A minibinder against a sorghum helical domain protein

The target was a bifunctional inhibitor/plant lipid transfer protein/seed storage helical domain-containing protein from Sorghum bicolor, with the sequence: MFMMQHVWGEEDCYQEKNLVLLKCRKTLIVGKPYVGPSISCIHAVGHSRMNCVCEKLTVGEQDEISARKLVRLARECHNPVSGGIKCGTFTVPHMMSTARAHP

The starting binder had 73 residues: QEEEEANNNDDESSARLFRQLSREQKRVYVRSALYPGDDGDASAAVVRRKLKKLPKALRREVIRFLREERQQQ

Backbone model:
């Protein structure tokens, strides 16, 4: 039986990723200091699944877009990438709560 | 005169985008734009200087937001 049944459950954030990379380019660009996000950048990050955006980041995109800055941006926008997720070649560190901090 | 009209159009676009942000998103922007460092005691003079760098309509919206934030605390 041949059916077009591949539309279910697809984790598809390519449009979200492309919008974030476009609107946040100035904040994310490699080789320049980190700058705070524009209004449109903040809006795009807030409406995006940032774990997925990170997982879809290509090697080619990382030539121009810093994964470390993307993770920082997501945290600052209060939509953080989860610890342990690979954002391109950068693995997001787990956050330490004060209740569980070790000396 | 013509330059002022062009600036007003850009200004209205920035103000419109700011109004579309959620309250939390507005806090993110304001923190970044008015308090870029970690100097903890951002003086009124520093904040006023940063506010004057914003386009007029956006500045008005940001001031309105800051006033509303103070009332909710």
């Amino acid at each position: 039986m041949f059916m077009m049944q591949h539309v279910w459950g697809e984790e598809d954030c390519y449009q979200e990723k492309n919008l974030v990379l476009l609107k946040c380019r100035k904040t994310l660009i490699v080789g320049k200091p980190y700058v705070g996000p524009s209004i449109s950048c903040i809006h795009a990050v807030g409406h995006s699944r940032m774990n997925c955006v990170c997982e879809k980041l290509t090697v080619g995109e990382q030539d121009e877009i810093s994964a470390r800055k993307l993770v920082r941006l997501a945290r600052e926008c209060h939509n953080p990438v989860s610890g342990g997720i690979k954002c391109g070649t950068f693995t997001v560190p787990h956050m330490m709560s004060t209740a569980r901090a070790h000396p | 005169q013509e330059e002022e009209e062009a600036n007003n159009n850009d200004d209205e676009s920035s103000a419109r985008l700011f109004r579309q942000l959620s309250r939390e998103q507005k806090r993110v922007y304001v923190r970044s734009a008015l308090y870029p460092g970690d100097d903890g005691d951002a003086s009124a003079a520093v904040v006023r200087r940063k506010l004057k760098k914003l386009p007029k309509a956006l500045r008005r919206e940001v001031i309105r937001f800051l006033r509303e934030e103070r009332q909710q605390q």

The site on the target included the helical residues Ile39, Ser40, Ile42, His43, Arg72, Glu76 and Cys77, along with Gly36, Pro37, Ser38 and His78 in loops. The binder met it with Leu17 and Phe18 from helix 1, Leu21 from the following loop, one face of helix 2, and Leu58 from helix 4. All structures and binding outcomes here were estimated by computation, and none was measured. Each mutant was made from the running best, initially the starting binder, and compared with it. Replacements always refer to binder residues.

The first mutant was Tyr29→Phe + Leu58→Arg. Tyr29 had rested against target Ile39 and Ile42, and Leu58 against Ile39. In this model, the pair appeared to leave the binder much worse at binding the target. No reliable complex emerged. A charged arginine beside the nonpolar Ile39 was a plausible cause, but the loss of the tyrosine hydroxyl could also have mattered.

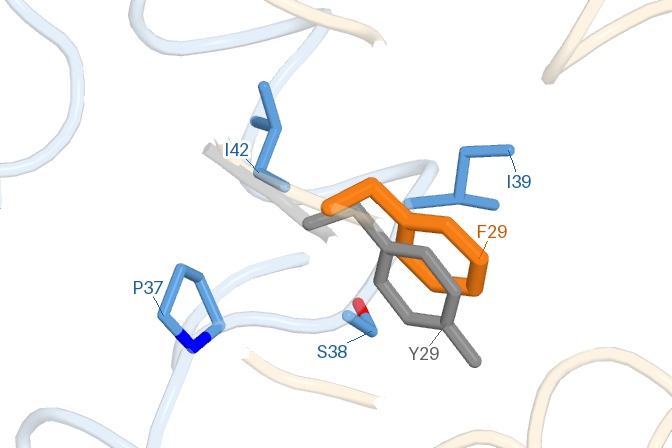
Tyr29→Phe near target Ile39 and Ile42, with the old side chain in gray, the new one in orange and target residues in blue. The close-ups each come from a single predicted structure, whose polar contacts are dashed; some don't hold up in repeat predictions, and the text doesn't count them.

Leu21→Glu changed the loop residue that lay against target Ile39 and His43. The replacement was a large predicted loss for binding, and the binder's placement became uncertain. A carboxylate is costly to remove from water, and an isoleucine offers it nothing in return.

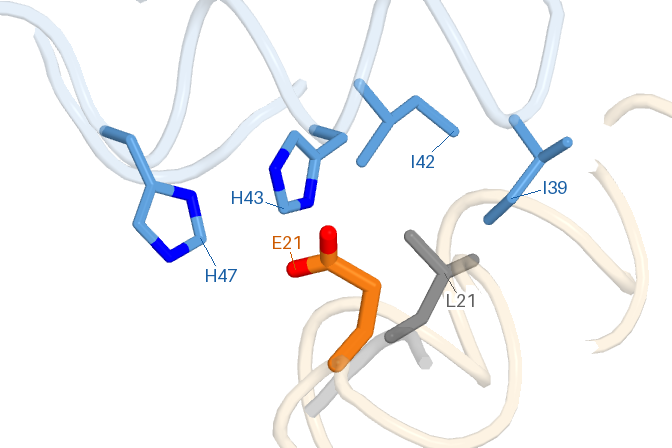
Leu21→Glu beside target Ile39, Ile42 and His43.

Tyr35→Gly removed a ring from a loop position with no consistent target contact. The model suggested that affinity stayed about where it was, and the replacement was not kept. Glycine made no steady contact either, so this side chain apparently contributed little to the interface.

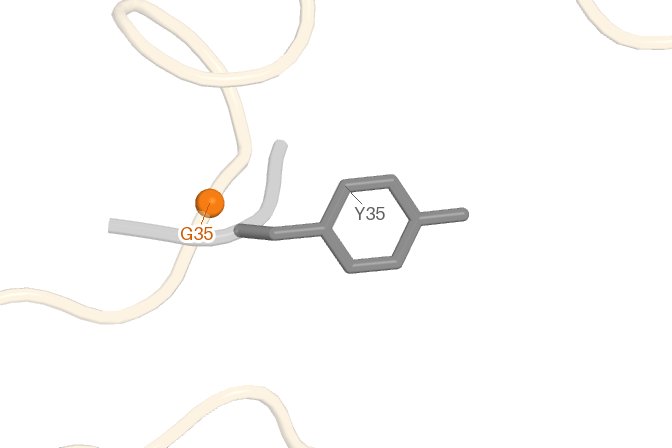
Tyr35→Gly, with no target residue close enough to draw.

Leu21→Gln put a neutral amide in place of the leucine touching target Ile39 and His43. Predicted affinity was greatly reduced, and no dependable binding geometry was found. Since glutamine fared like glutamate, charge alone could not explain the losses. The likelier common cause was removal of the branched hydrocarbon side chain.

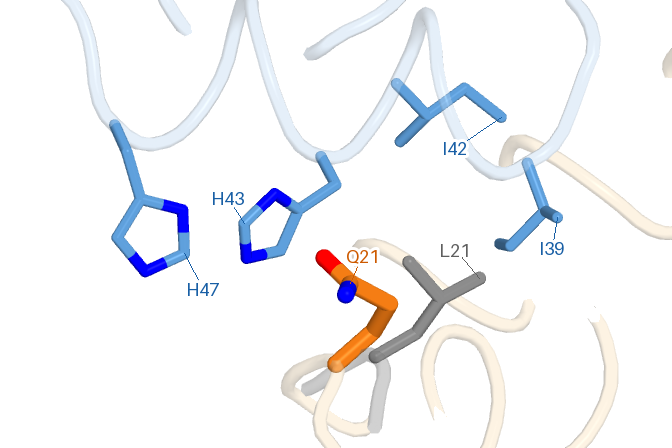
Leu21→Gln beside target Ile39, Ile42 and His43.

Glu24→Leu + Tyr29→Asp altered two helix 2 residues, the first touching target His78 and the second Ile39 and Ile42. In the model, this mutant appeared far poorer at binding, and it could not be positioned with confidence. Aspartate would have put a short, charged group where a ring had covered the isoleucines, although the change opposite His78 might have shared the blame.

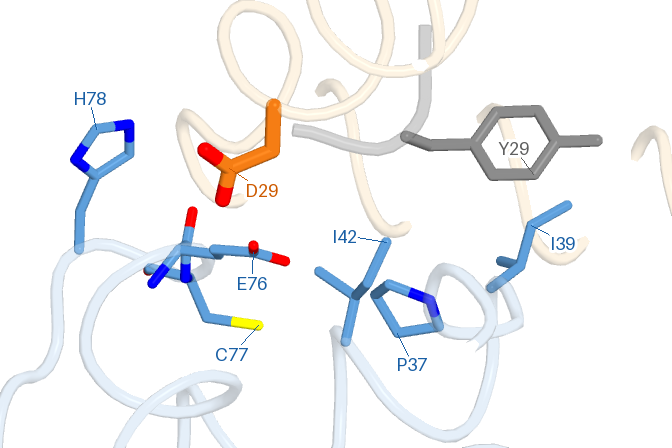
Tyr29→Asp, laid onto the earlier design's pose, near target Pro37, Ile39 and Ile42.

Val28→Met lengthened a helix 2 side chain that met target Ile42, Glu76 and Cys77. For predicted binding it was essentially a non-event, and valine was retained. Methionine preserved those contacts and reached target Pro37, while binder Gln25 gained a hydrogen bond to the backbone of target Cys77. The position seemed to have room for a longer nonpolar residue, but the contacts did not explain why the additions brought no benefit.

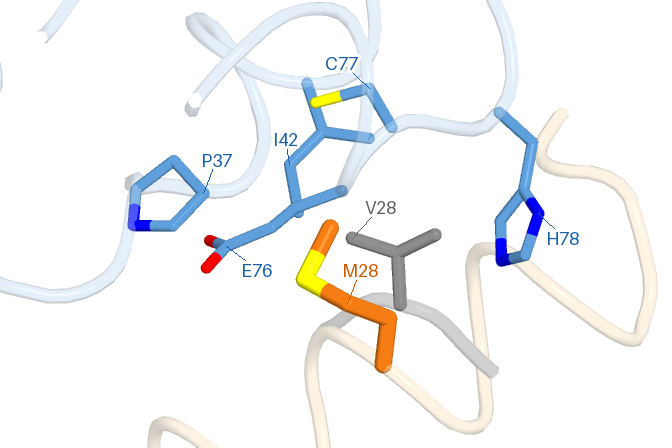
Val28→Met among target Pro37, Ile42, Glu76 and Cys77.

Phe18→Gln replaced the helix 1 ring that leaned on target Ile39. The model suggested that this left affinity far lower than before, with no trustworthy arrangement of the two chains. A polar amide was probably a poor substitute for the broad nonpolar face that phenylalanine presented to the isoleucine.

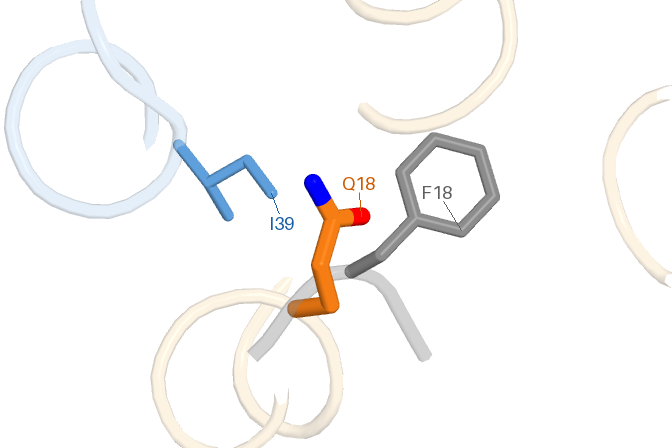
Phe18→Gln, laid onto the earlier design's pose, next to target Ile39.

Val28→Lys + Ser32→Asn changed positions one turn apart on helix 2. Val28 had contacted target Ile42, Glu76 and Cys77, whereas Ser32 had only grazed Gly36 and Pro37. Computed affinity fell sharply, and the complex was no longer well defined. Lysine might have been expected to pair with Glu76, but it also brought a charge close to Ile42. Its effect could not be separated from that of the asparagine.

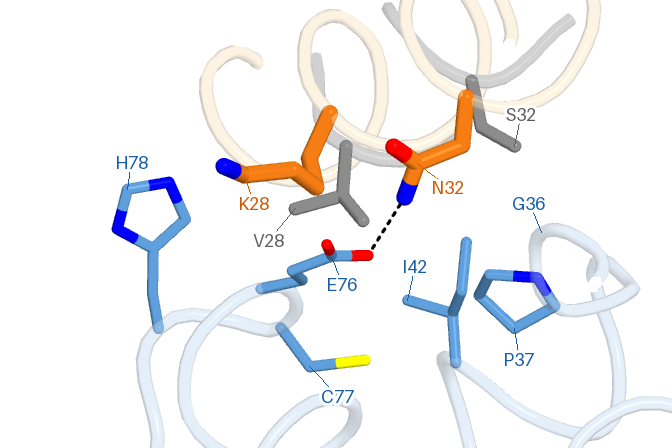
Val28→Lys + Ser32→Asn near target Gly36, Pro37, Ile42 and Glu76.

Leu21→His offered an imidazole ring where leucine met target Ile39 and His43. In this model, the binder appeared much worse at binding and had no settled position. An acid, an amide and a polar ring had now given the same result, which suggested that position 21 needed leucine's nonpolar character, its shape, or both.

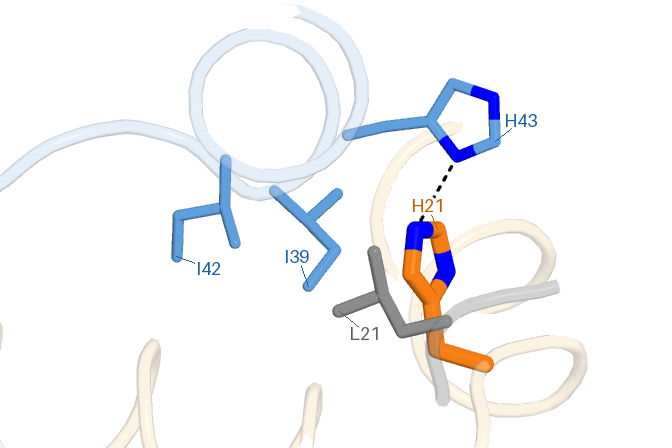
Leu21→His beside target Ile39, Ile42 and His43.

Tyr29→Thr + Leu58→Tyr exchanged two neighbors of target Ile39, of which Tyr29 also touched Ile42. The combination was a heavy loss for modelled binding and yielded no reliable complex. Threonine may have been too short to cover the isoleucines, or a tyrosine at position 58 too bulky for the space.

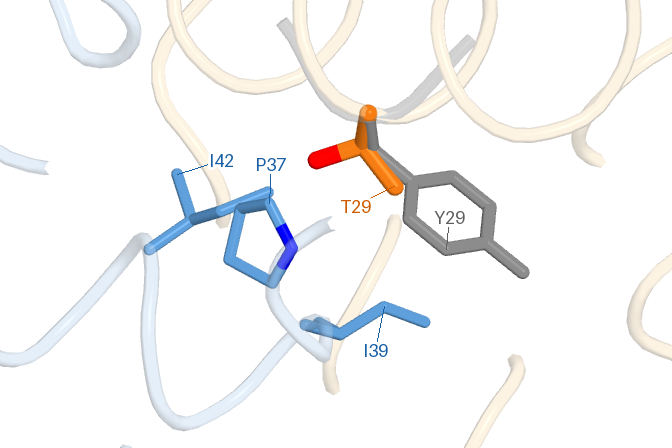
Tyr29→Thr, laid onto the earlier design's pose, near target Pro37, Ile39 and Ile42.

Leu17→Phe + Phe18→Ile reversed the order of aliphatic and aromatic side chains at two helix 1 positions touching target Ile39. The model suggested much lower affinity and left the binder's orientation unresolved. Both new residues were hydrophobic, so nonpolar character alone seemed insufficient. Shape probably mattered at one or both positions, and isoleucine's branching near the backbone may also have suited the helix less well.

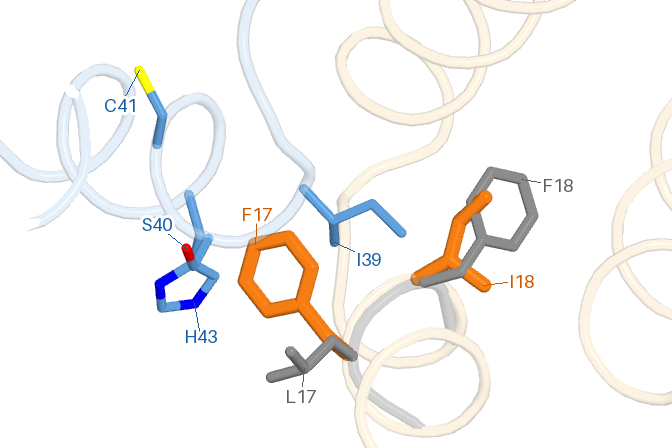
Leu17→Phe + Phe18→Ile, laid onto the earlier design's pose, near target Ile39, Ser40 and His43.

Leu17→Tyr + Ser32→Asp changed a contact with target Ile39 and the serine that brushed Gly36 and Pro37. Predicted affinity was severely reduced, with no convincing placement on the target. A ring at position 17 may have crowded the target helix, or the aspartate may have been repelled by target Glu76.

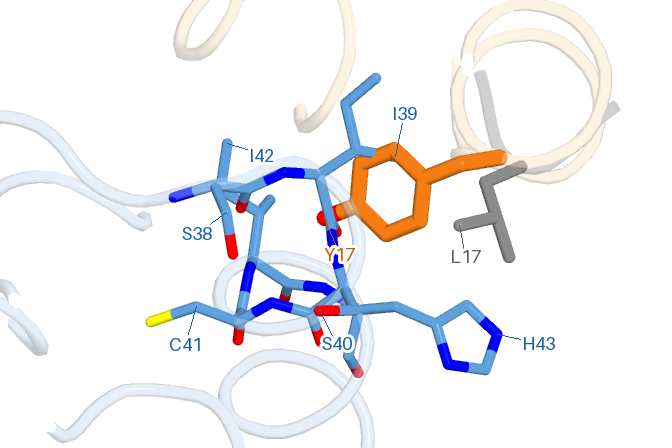
Leu17→Tyr, laid onto the earlier design's pose, near target Ile39, Ser40 and His43.

Glu24→Phe + Leu58→Met replaced the partners of target His78 and Ile39, respectively. In the model, the mutant appeared to bind far less well, and its bound geometry was uncertain. Glutamate may have given the histidine a useful polar neighbor, or flexible methionine may have fitted less snugly than leucine. Neither replacement was tested alone.

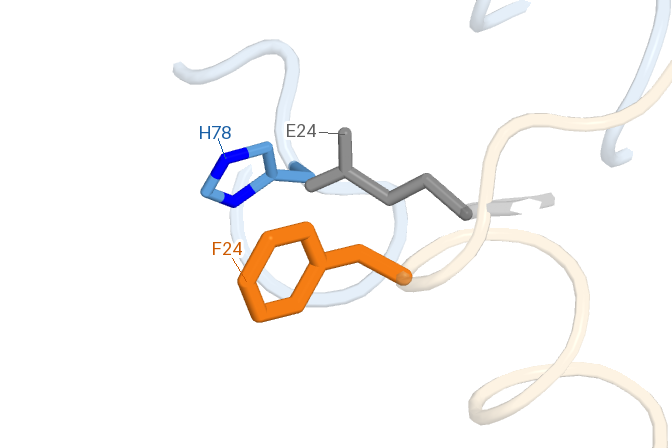
Glu24→Phe next to target His78.

Ser32→Tyr placed a large ring on helix 2 where serine had made only glancing contact with target Gly36 and Pro37. It was a large predicted gain for binding, and this mutant became the running best. Tyr32 lay against Gly36, Pro37 and Glu76 and formed hydrogen bonds to target Arg72 and Glu76. Glycine and proline offer a good surface for a flat ring, and tyrosine's hydroxyl can both donate and accept hydrogen bonds. It probably filled unused space while reaching polar partners beyond the range of the shorter serine, asparagine and aspartate. Binder Gln25 also bonded to the backbone of target Cys77, but that bond had appeared with Val28→Met without benefit and was unlikely to be the main cause.

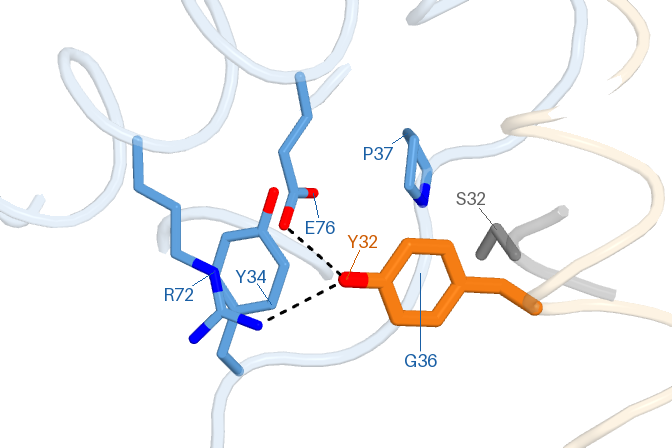
Ser32→Tyr among target Gly36, Pro37, Arg72 and Glu76.

Val28→Leu + Tyr29→Trp was made with Tyr32 in place. In that complex, Val28 touched target Pro37 and Ile42, and Tyr29 touched only Ile39. The model suggested that the pair left affinity clearly higher than before, and both replacements joined Tyr32 in the running best. Leu28 contacted target Ile42, Glu76 and Cys77, while Trp29 spread over Ser38, Ile39 and Ile42. The larger side chains probably covered the nonpolar patch more completely, though the gain could not be assigned to either one.

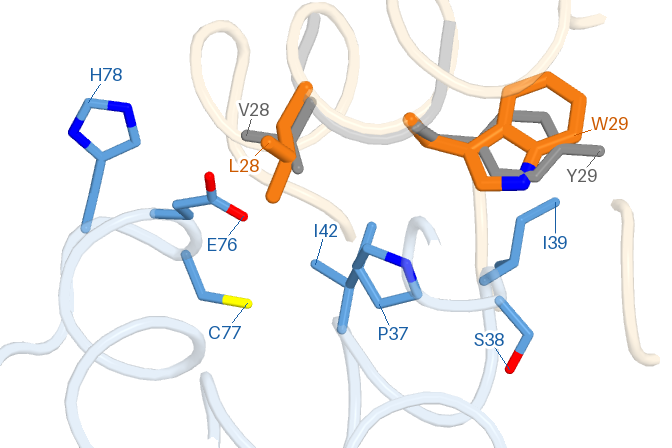
Val28→Leu + Tyr29→Trp against target Ser38, Ile39, Ile42, Glu76 and Cys77.

Lys52→Arg exchanged one basic residue for another in helix 3, at a position without lasting target contact. Computed affinity was about unchanged, and lysine was kept. Arginine also stayed clear of the target, as might be expected of a conservative replacement outside the interface.

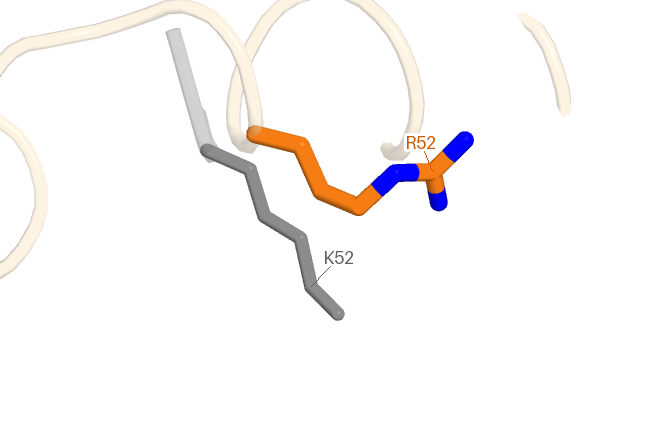
Lys52→Arg, with no target residue near enough to show.

Leu17→Gly + Leu28→Glu removed two leucines. In the running best, Leu17 lay against target Ser40 and His43, and Leu28 against Ile42, Glu76 and Cys77. In this model, the binder appeared much poorer at binding, and no credible complex was obtained. Glycine gave up a side chain and could have loosened helix 1, while glutamate brought a negative charge toward Ile42 and the like-charged Glu76. Either might have sufficed.

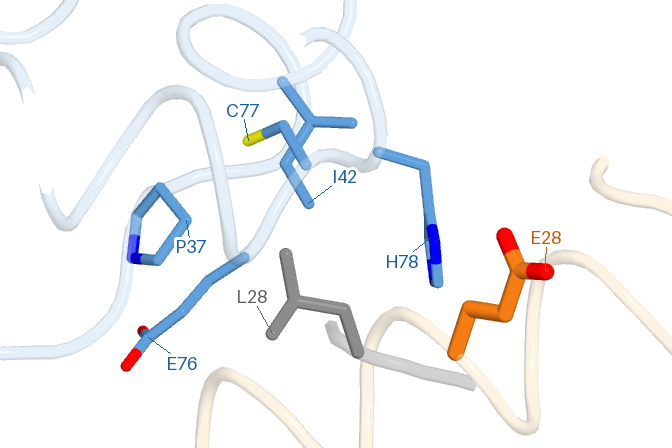
Leu28→Glu near target Pro37, Ile42, Glu76 and Cys77.

Leu17→Asn + Gln25→Phe changed the leucine beside target Ser40 and His43 and the glutamine that touched Ile42 and bonded to the Cys77 backbone. The pair was a major predicted loss for binding and left the binder's position in doubt. Phenylalanine's side chain could not make that hydrogen bond, and asparagine is more polar than leucine and less favorable in a helix. Their separate contributions remained unknown.

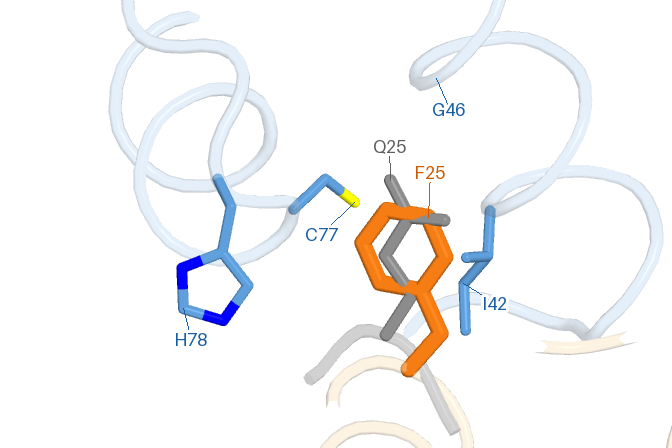
Gln25→Phe near target Ile42, Gly46, Cys77 and His78.

Leu17→Ala + Trp29→Phe shortened the side chain contacting target Ser40 and His43 and the one spanning Ser38, Ile39 and Ile42. The model suggested that affinity ended far lower than before, although a bound arrangement could still be described. Ala17 only skimmed Ile39, Phe29 kept Ile39 alone, and binder Leu28 picked up target Pro37. Both replacements were nonpolar, so reduced coverage of the target helix was the likely explanation.

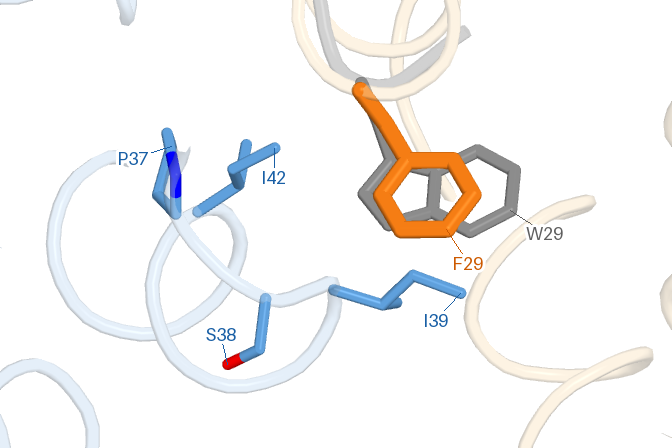
Trp29→Phe near target Pro37, Ser38, Ile39 and Ile42.

The best design overall carried Val28→Leu + Tyr29→Trp + Ser32→Tyr. It was predicted to bind far better than the starting binder, with a confidently modelled interface.

Its sequence was: QEEEEANNNDDESSARLFRQLSREQKRLWVRYALYPGDDGDASAAVVRRKLKKLPKALRREVIRFLREERQQQ

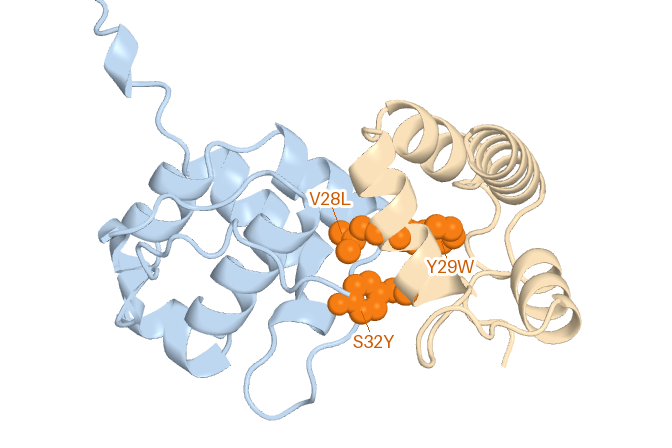
The final complex, with the target in pale blue, the binder in pale orange and the side chains that differ from the start as orange spheres.

Taken together, the predictions favored close nonpolar coverage of target Ile39 and Ile42, supplied by binder Phe18, Leu21, Leu28, Trp29 and Leu58, with Leu17 alongside at target Ser40 and His43. Single replacements supported Phe18 and Leu21 most directly. Position 28 accepted medium-sized nonpolar side chains, and position 29 did best with a large aromatic ring, paired with Leu28. The clearest gain came from tyrosine at position 32, with its ring over target Gly36 and Pro37 and hydrogen bonds to Arg72 and Glu76. Polar binder residues completed the interface: Gln20 bonded to target His43, Gln25 bonded to the Cys77 backbone, and Glu24 lay against His78.

The predictions disfavored polar replacements at positions 18 and 21. They also argued against charges at 28, 29 or 58, smaller side chains at 29, and any tested departure from Leu17, Glu24, Gln25 or Leu58, although these warnings rested on double mutants. The replacements at positions 35 and 52, away from the target, made little predicted difference.